Designing a Nanobody Against a PemK/MazF Family Toxin

The surface this nanobody covers is a patchwork of strands and loops, with small hydrophobic side chains lying among basic residues, threonines and accessible backbone. It belongs to a PemK/MazF family toxin from a type II toxin-antitoxin system of the PVC group of bacteria.

Target sequence: MPRANPGEVWIVDLGLAAKVRPCLILGDYPKDDELALVIIVPHTTAVRNNRWEVSIPKTFLKTGVFHLQQLQAVPVVRLQRRIGELTEEELRLVRSKLSELLHLAPPAT

Starting nanobody: QVQLQESGGGLVQAGGSLRLSCVASGRIPDDNNWVWFRQAPGKERKFVAAILEGRPYYAESVKGRFTISRDNAKNTVHLQMNSLKPEDTAVYYCHSDNEKTGDEYWGKGTQVTVSS

A model of the two together, with the target as the first chain:
């Protein structure tokens, strides 16, 4: 089964309430000795215009946002299909906003 | 209040075809997502196919064999299942949800049995 890599966008079965959504993969695919979980952020067309919503237009997505407050771990078996990927610059934008959300330290100078 | 009802299941030999229908009892907004799941006895429910954001998506195990579509009336979603295999045997469920309102609807399921 192909592994999901950070920056890819996959269709994911989110489990609760049977919601299925495009999701950005943010974490590494787990190794055999790790929990079988991958870290994702869902895409939504239900835009609320808050600071934690990141708009990244892609031809494989309808107009919407990645909703950073919905950062979550999902079982790898819930990953269904890769539908595209972000560019390196787009992924950096998401990671920058995520670092702000989580109060992570800036990189060393 | 809106109810989904699946139909079109049954017994079919391997290599055969079935067409499932999911009919809503009332109006479903045009921007709803539609998903087909399946569940074999004693197994977890698994994704089969979806219309998300107006586009079709398929599980790898059914890609090229199954086709999801929505009628012009938009009250009905279909799953055309070709080249059926015994591992496709399951109860198939239709689900719809709206990203803006959070409303969601489930069907009761329809049995598909594929004999070898």
């Amino acid at each position: 089964m192909p592994r999901a890599n950070p920056g890819e966008v996959w269709i994911v079965d989110l489990g609760l309430a049977a919601k299925v959504r495009p999701c950005l993969i943010l974490g590494d695919y787990p190794k055999d000795d790790e929990l079988a979980l991958v870290i994702i952020v869902p895409h939504t067309t239900a835009v609320r215009n808050n600071r934690w919503e990141v708009s990244i237009p892609k031809t494989f997505l309808k107009t919407g946002v990645f909703h950073l407050q919905q950062l979550q771990a999902v079982p790898v078996v819930r990953l269904q299909r890769r539908i595209g990927e972000l560019t390196e610059e787009e992924l950096r934008l998401v990671r920058s906003k995520l670092s702000e959300l989580l109060h992570l330290a800036p990189p060393a100078t | 209040q809106v109810q989904l009802q699946e139909s079109g299941g049954g017994l079919v030999q391997a290599g055969g075809s079935l067409r499932l229908s999911c009919v809503a009892s009332g109006r479903i907004p045009d921007d709803n997502n539609w998903v087909w799941f399946r569940q074999a006895p004693g197994k977890e429910r698994k994704f089969v196919a979806a219309i998300l954001e107006g586009r079709p998506y398929y599980a790898e195990s059914v890609k090229g064999r199954f086709t999801i579509s929505r009628d012009n009336a938009k009250n009905t979603v279909h799953l055309q299942m070709n080249s059926l295999k015994p591992e496709d045997t399951a109860v198939y469920y239709c689900h719809s949800d709206n990203e803006k309102t959070g409303d969601e609807y489930w069907g009761k399921g329809t049995q598909v049995t594929v004999s070898s």

Residues are numbered sequentially along each chain, without an antibody scheme. All structures and binding effects here are computed predictions, and experiments might show something different. Each variant is compared with the parent sequence, meaning the best design up to that point.

Problem. What does G102D, in the binder's CDR3, do to binding?

Solution. Essentially nothing, by prediction. Binder Gly102 has no lasting contact with the target, whereas aspartate forms a salt bridge with target Lys19. An exposed charge pair may only just repay the cost of shedding its water. The swap is not kept.

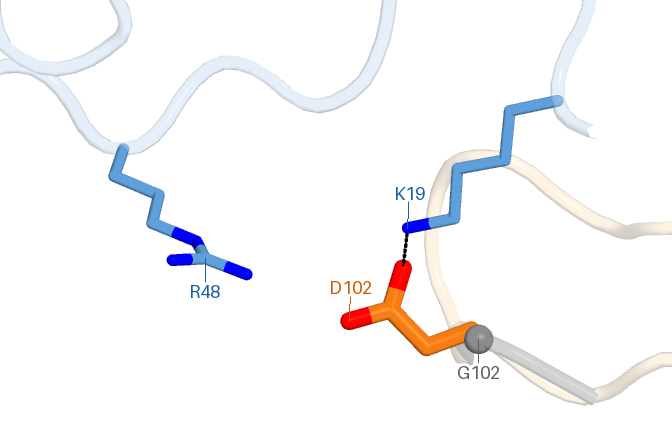
G102D beside target Lys19 and Arg48, with the old side chain gray, the new one orange and target residues blue. In every panel, a dashed line is a polar contact in that particular model; some don't hold up in repeat predictions, and the text doesn't count them.

Problem. Would the nanobody bind better or worse after E99T, also in CDR3?

Solution. Far worse, the model says. Binder Glu99 lies against target Arg21 and hydrogen-bonds to target Thr44 and Thr45, including the latter's backbone. Threonine trades these for a hydrogen bond to Arg21 and contact with target Ala46, while other contacts rearrange. It probably lacks the reach and charge to hold the threonine pair, so Glu99 stays.

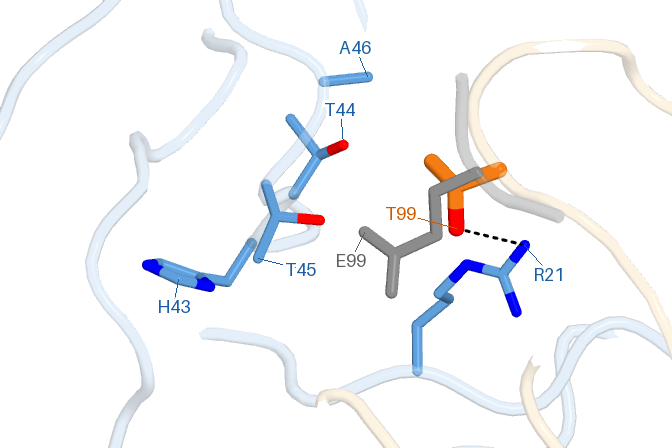
E99T with target Arg21, Thr44, Thr45 and Ala46.

Problem. Would we regret ordering Y57E+H95W, in CDR2 and CDR3 respectively?

Solution. Not really; predicted binding is about the same. Binder Tyr57 rests on target Ile11 and Ile83, and glutamate keeps the first while exchanging the second for a salt bridge to target Arg81. Binder Trp95 meets target Ala18 as histidine does, but binder Trp106 loses its own contact there. Gains and losses may cancel, and neither swap is kept.

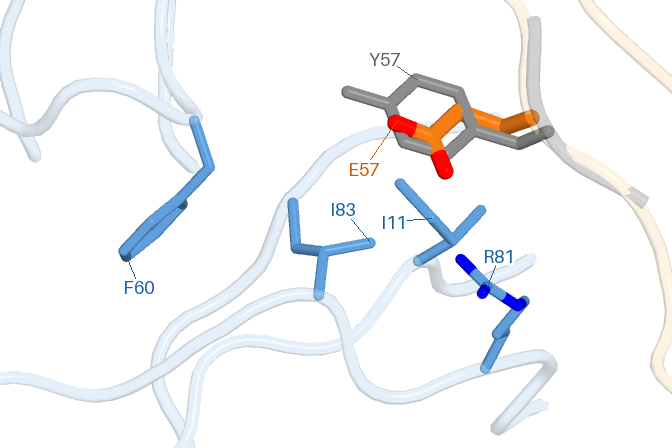
Y57E with target Ile11, Phe60, Arg81 and Ile83.

Problem. Does H95L make the binder stick better?

Solution. No, computed binding stays roughly where it is. Leucine covers target Ala18 just as binder His95 does, and new contacts elsewhere, including a salt bridge from binder Glu104 to target Lys19, bring no net benefit. Alanine's methyl group seems content with various partners. The parent sequence stands.

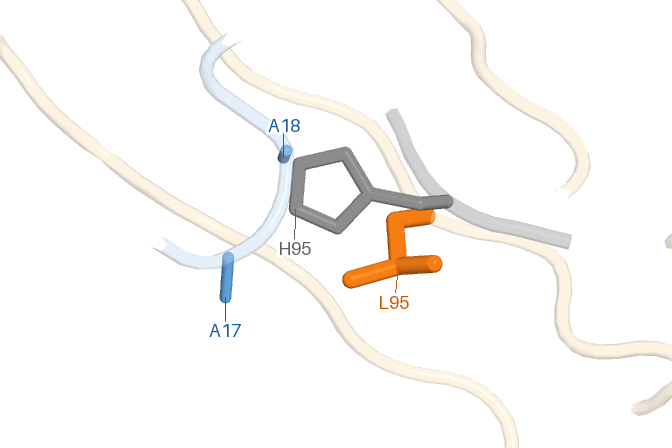
H95L with target Ala17 and Ala18.

Problem. Is V35S, in CDR1, likely to harm binding?

Solution. Yes, it is predicted to be harmful. Binder Val35 sits against target Val20, which serine only grazes. A small polar group is probably poor cover for that hydrophobic side chain, and valine stays.

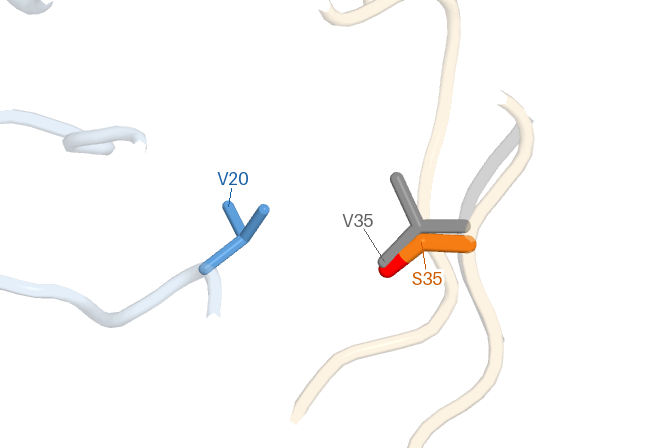
V35S with target Val20.

Problem. What consequence does V35I have for binding?

Solution. None of note is predicted. Isoleucine preserves the binder's hydrophobic contact with target Val20, and its extra carbon apparently fits without adding anything useful. The parent sequence is unchanged.

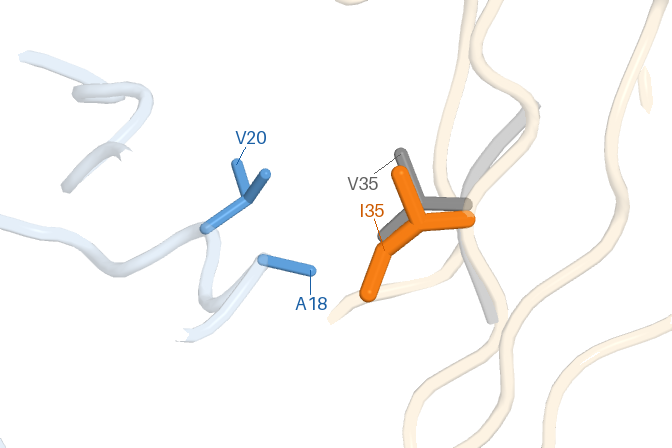
V35I with target Ala18 and Val20.

Problem. Should we expect better or worse binding after V35Q?

Solution. Worse, in the model. Glutamine still reaches target Val20, so a missing contact is not the explanation. Taken with serine and isoleucine, it suggests that binder position 35 needs a nonpolar side chain as well as sufficient reach. We retain valine.

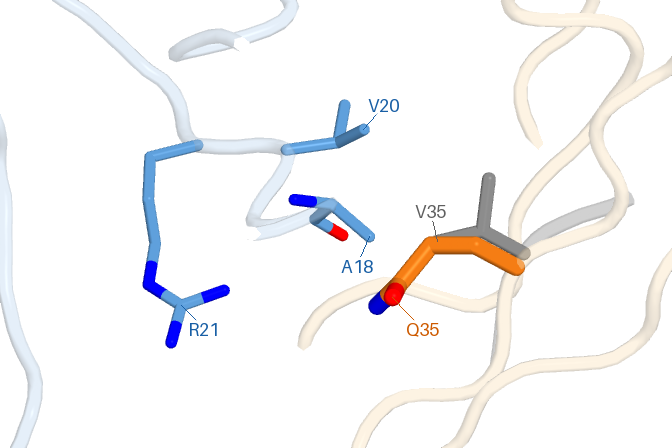
V35Q with target Ala18, Val20 and Arg21.

Problem. Is E53H, in CDR2, an order we would regret?

Solution. No, it improves predicted binding. Binder Glu53 lies against target Thr45 and Lys62, with hydrogen bonds to target His43 and the Lys62 backbone. Histidine keeps the packing but gives up both bonds, while binder Phe47 gains contact with target Asp13. The contacts do not readily explain the gain, though a mostly neutral ring may be cheaper to bury than a carboxylate. E53H joins the parent sequence.

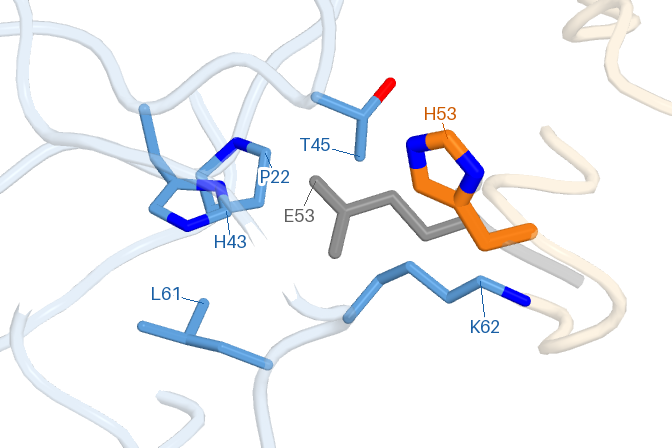
E53H with target Pro22, His43, Thr45 and Lys62.

Problem. Does N33L, in CDR1, help the nanobody hold on?

Solution. No, predicted binding is far worse. Binder Asn33 only brushes target Arg21, and with leucine the model cannot settle on a placement for the nanobody. That leaves no trustworthy contacts to explain the result, and the swap is not adopted in this round.

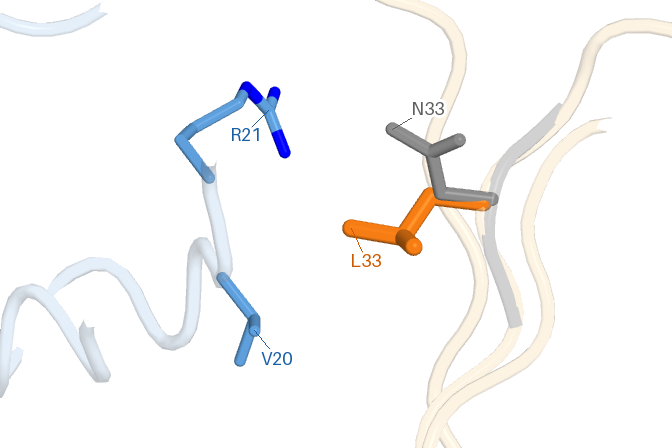
N33L overlaid on the parent's pose, with target Val20 and Arg21.

Problem. Is L52V+D97G, spanning CDR2 and CDR3, likely to hurt?

Solution. Yes, the predicted loss is large, and no reliable bound structure emerges. In the parent, binder Leu52 touches target Val20, and binder Asp97 forms a salt bridge with target Arg21. Shortening the first and removing the second's charge could both matter, but this variant cannot separate them. Both swaps are dropped.

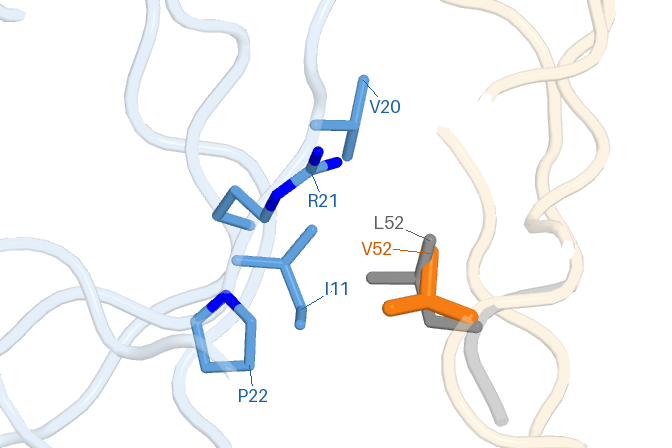
L52V overlaid on the parent's pose, with target Ile11, Val20, Arg21 and Pro22.

Problem. How does R55L, in CDR2, affect binding?

Solution. Modelled binding weakens. Binder Arg55 lies along target Phe60 and hydrogen-bonds to the backbone of target Thr59 and Phe60. Leucine has no side-chain donor and merely skims target Phe60 and Lys62. Losing the hold on this loop is the likely cost, so arginine stays.

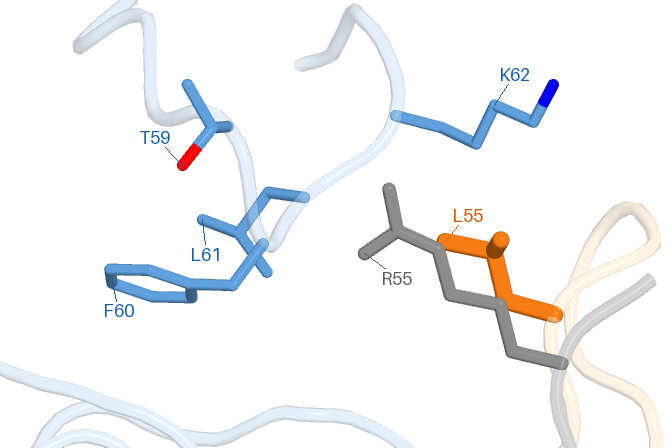
R55L with target Thr59, Phe60, Leu61 and Lys62.

Problem. Would binding be better or worse with R55F?

Solution. Worse, according to the prediction. We might picture the new ring stacking on target Phe60, but it finds no persistent partner. With two hydrophobic replacements falling short, binder Arg55 probably earns its place through reach and backbone hydrogen bonding, and it remains.

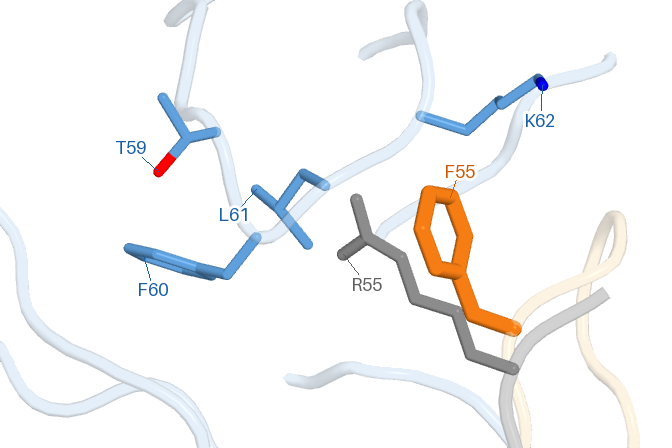
R55F with target Thr59, Phe60, Leu61 and Lys62.

Problem. Would we be sorry to have ordered Y58S+E104N, in CDR2 and CDR3?

Solution. No, computed binding improves. Binder Tyr58 has no stable target contact, and serine only just reaches target Arg81. Binder Glu104 grazes target Ala17, while asparagine makes no lasting contact. Binder Phe47 also leaves target Asp13. These small changes do not explain the gain, and this variant alone cannot credit either swap. Both enter the parent sequence.

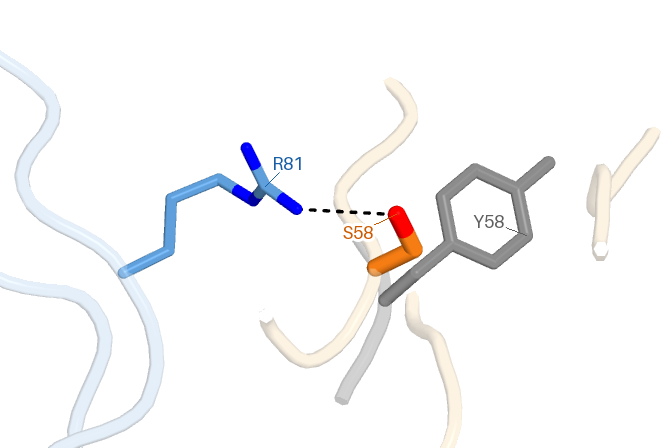
Y58S with target Arg81.

Problem. Does L52F+E99K give a tighter grip?

Solution. No, binding is predicted to be far worse, with no dependable placement on the target. In the current parent, binder Leu52 nestles among target Ile11, Val20, Arg21 and Pro22, while binder Glu99 pairs with Arg21 and bonds to target Thr44 and Thr45. Phenylalanine may crowd its niche, and lysine would bring positive charge toward an arginine. Either could be responsible, and neither is kept.

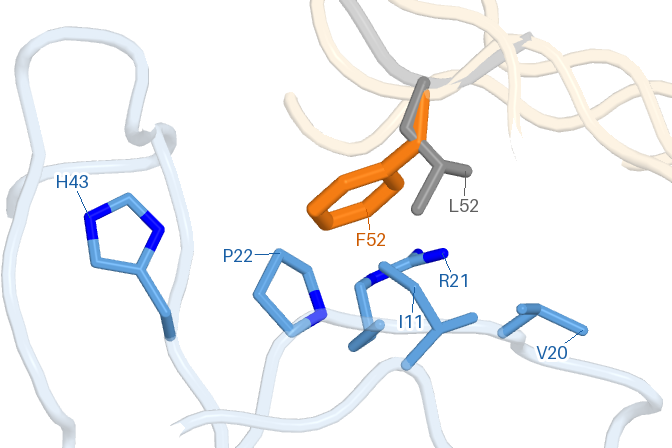
L52F overlaid on the parent's pose, with target Ile11, Val20, Arg21 and Pro22.

Problem. Is D97N likely to be harmful?

Solution. Yes, severely so in the prediction, which again yields no trustworthy complex. Asparagine is nearly the same shape as binder Asp97 but lacks the charge for its salt bridge to target Arg21. That suggests the charge itself matters, which also fits the earlier variant containing D97G. Aspartate stays.

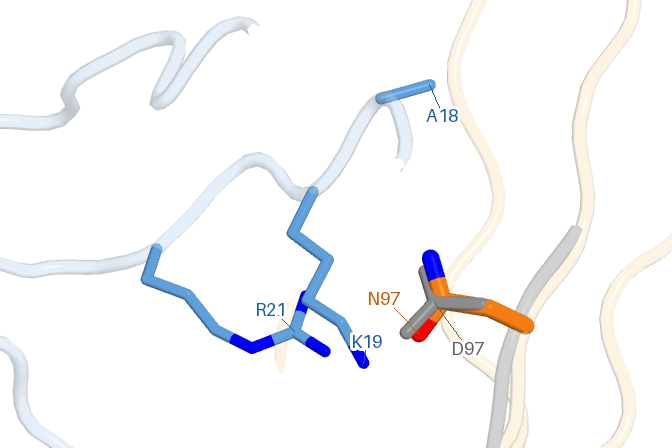
D97N overlaid on the parent's pose, with target Ala18, Lys19 and Arg21.

Problem. What happens to binding with S58Y, which restores the original tyrosine?

Solution. It becomes much weaker in the model. The light touch of binder Ser58 on target Arg81 disappears, the nanobody shifts, and binder Leu52 loses target Ile11. Since binder Asn104 is still present, serine probably accounts for the earlier gain from Y58S+E104N. Its small size may let the nanobody seat more favorably, and we keep it.

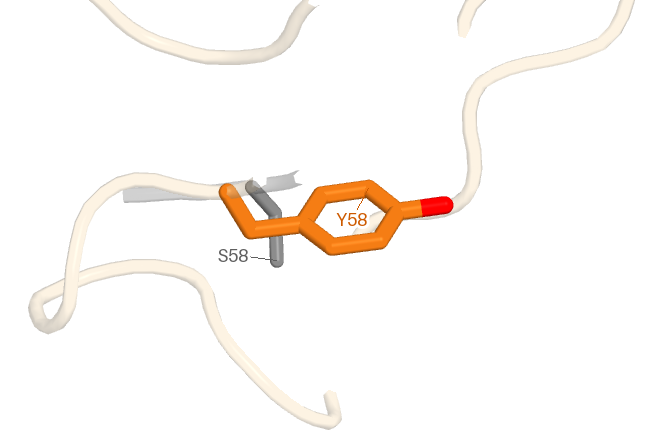
S58Y, with the parent binder overlaid on the variant's pose.

Problem. Would the present parent sequence bind better or worse after N33L?

Solution. Better, by prediction, and the swap is kept. Where binder Asn33 brushes target Arg21, leucine settles against it, plausibly along the nonpolar part of the side chain. Binder Glu99 moves its packing from Arg21 to target Thr45, and binder Leu52 loses target Ile11 and Val20. The same swap fares far worse without Y58S+E104N, so its effect depends on the surrounding sequence, for reasons the contacts do not reveal.

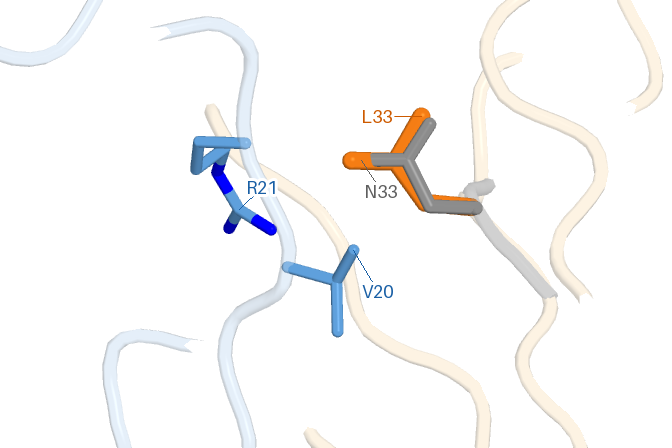
N33L with target Val20 and Arg21.

The best design overall carries N33L+E53H+Y58S+E104N. It is predicted to bind far better than the starting nanobody, and its interface is modelled with confidence.

Final nanobody: QVQLQESGGGLVQAGGSLRLSCVASGRIPDDNLWVWFRQAPGKERKFVAAILHGRPYSAESVKGRFTISRDNAKNTVHLQMNSLKPEDTAVYYCHSDNEKTGDNYWGKGTQVTVSS

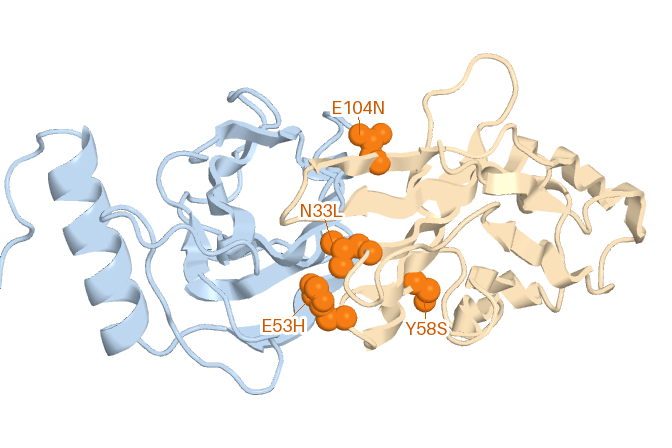
The whole final complex, with the target pale blue, the binder pale orange and side chains that differ from the start as orange spheres.

So what does this target want from a binder? The predictions favor surrounding target Arg21 with two acids, binder Asp97 and Glu99, the latter long enough to bond with target Thr44 and Thr45 as well. They favor valine or isoleucine at binder position 35 against target Val20, histidine at binder position 53 beside target Thr45 and Lys62, and arginine at binder position 55 to engage the target backbone around Thr59. Serine is preferred to tyrosine at binder position 58, and with Ser58 and Asn104 in place, binder Leu33 adds useful cover for target Arg21. The binder's framework aromatics Phe37, Phe47 and Trp106 cover the patch at target Ala18 and Val20, though no variant tests them.

The predictions argue against polar residues at binder position 35, hydrophobic replacements at 55, and giving up either acid at 97 or 99. Binder Leu52 is safest left alone, although it is only changed alongside one of those acids. Binder position 95 appears tolerant, and variants that add salt bridges to target Lys19 or Arg81 show no predicted gain.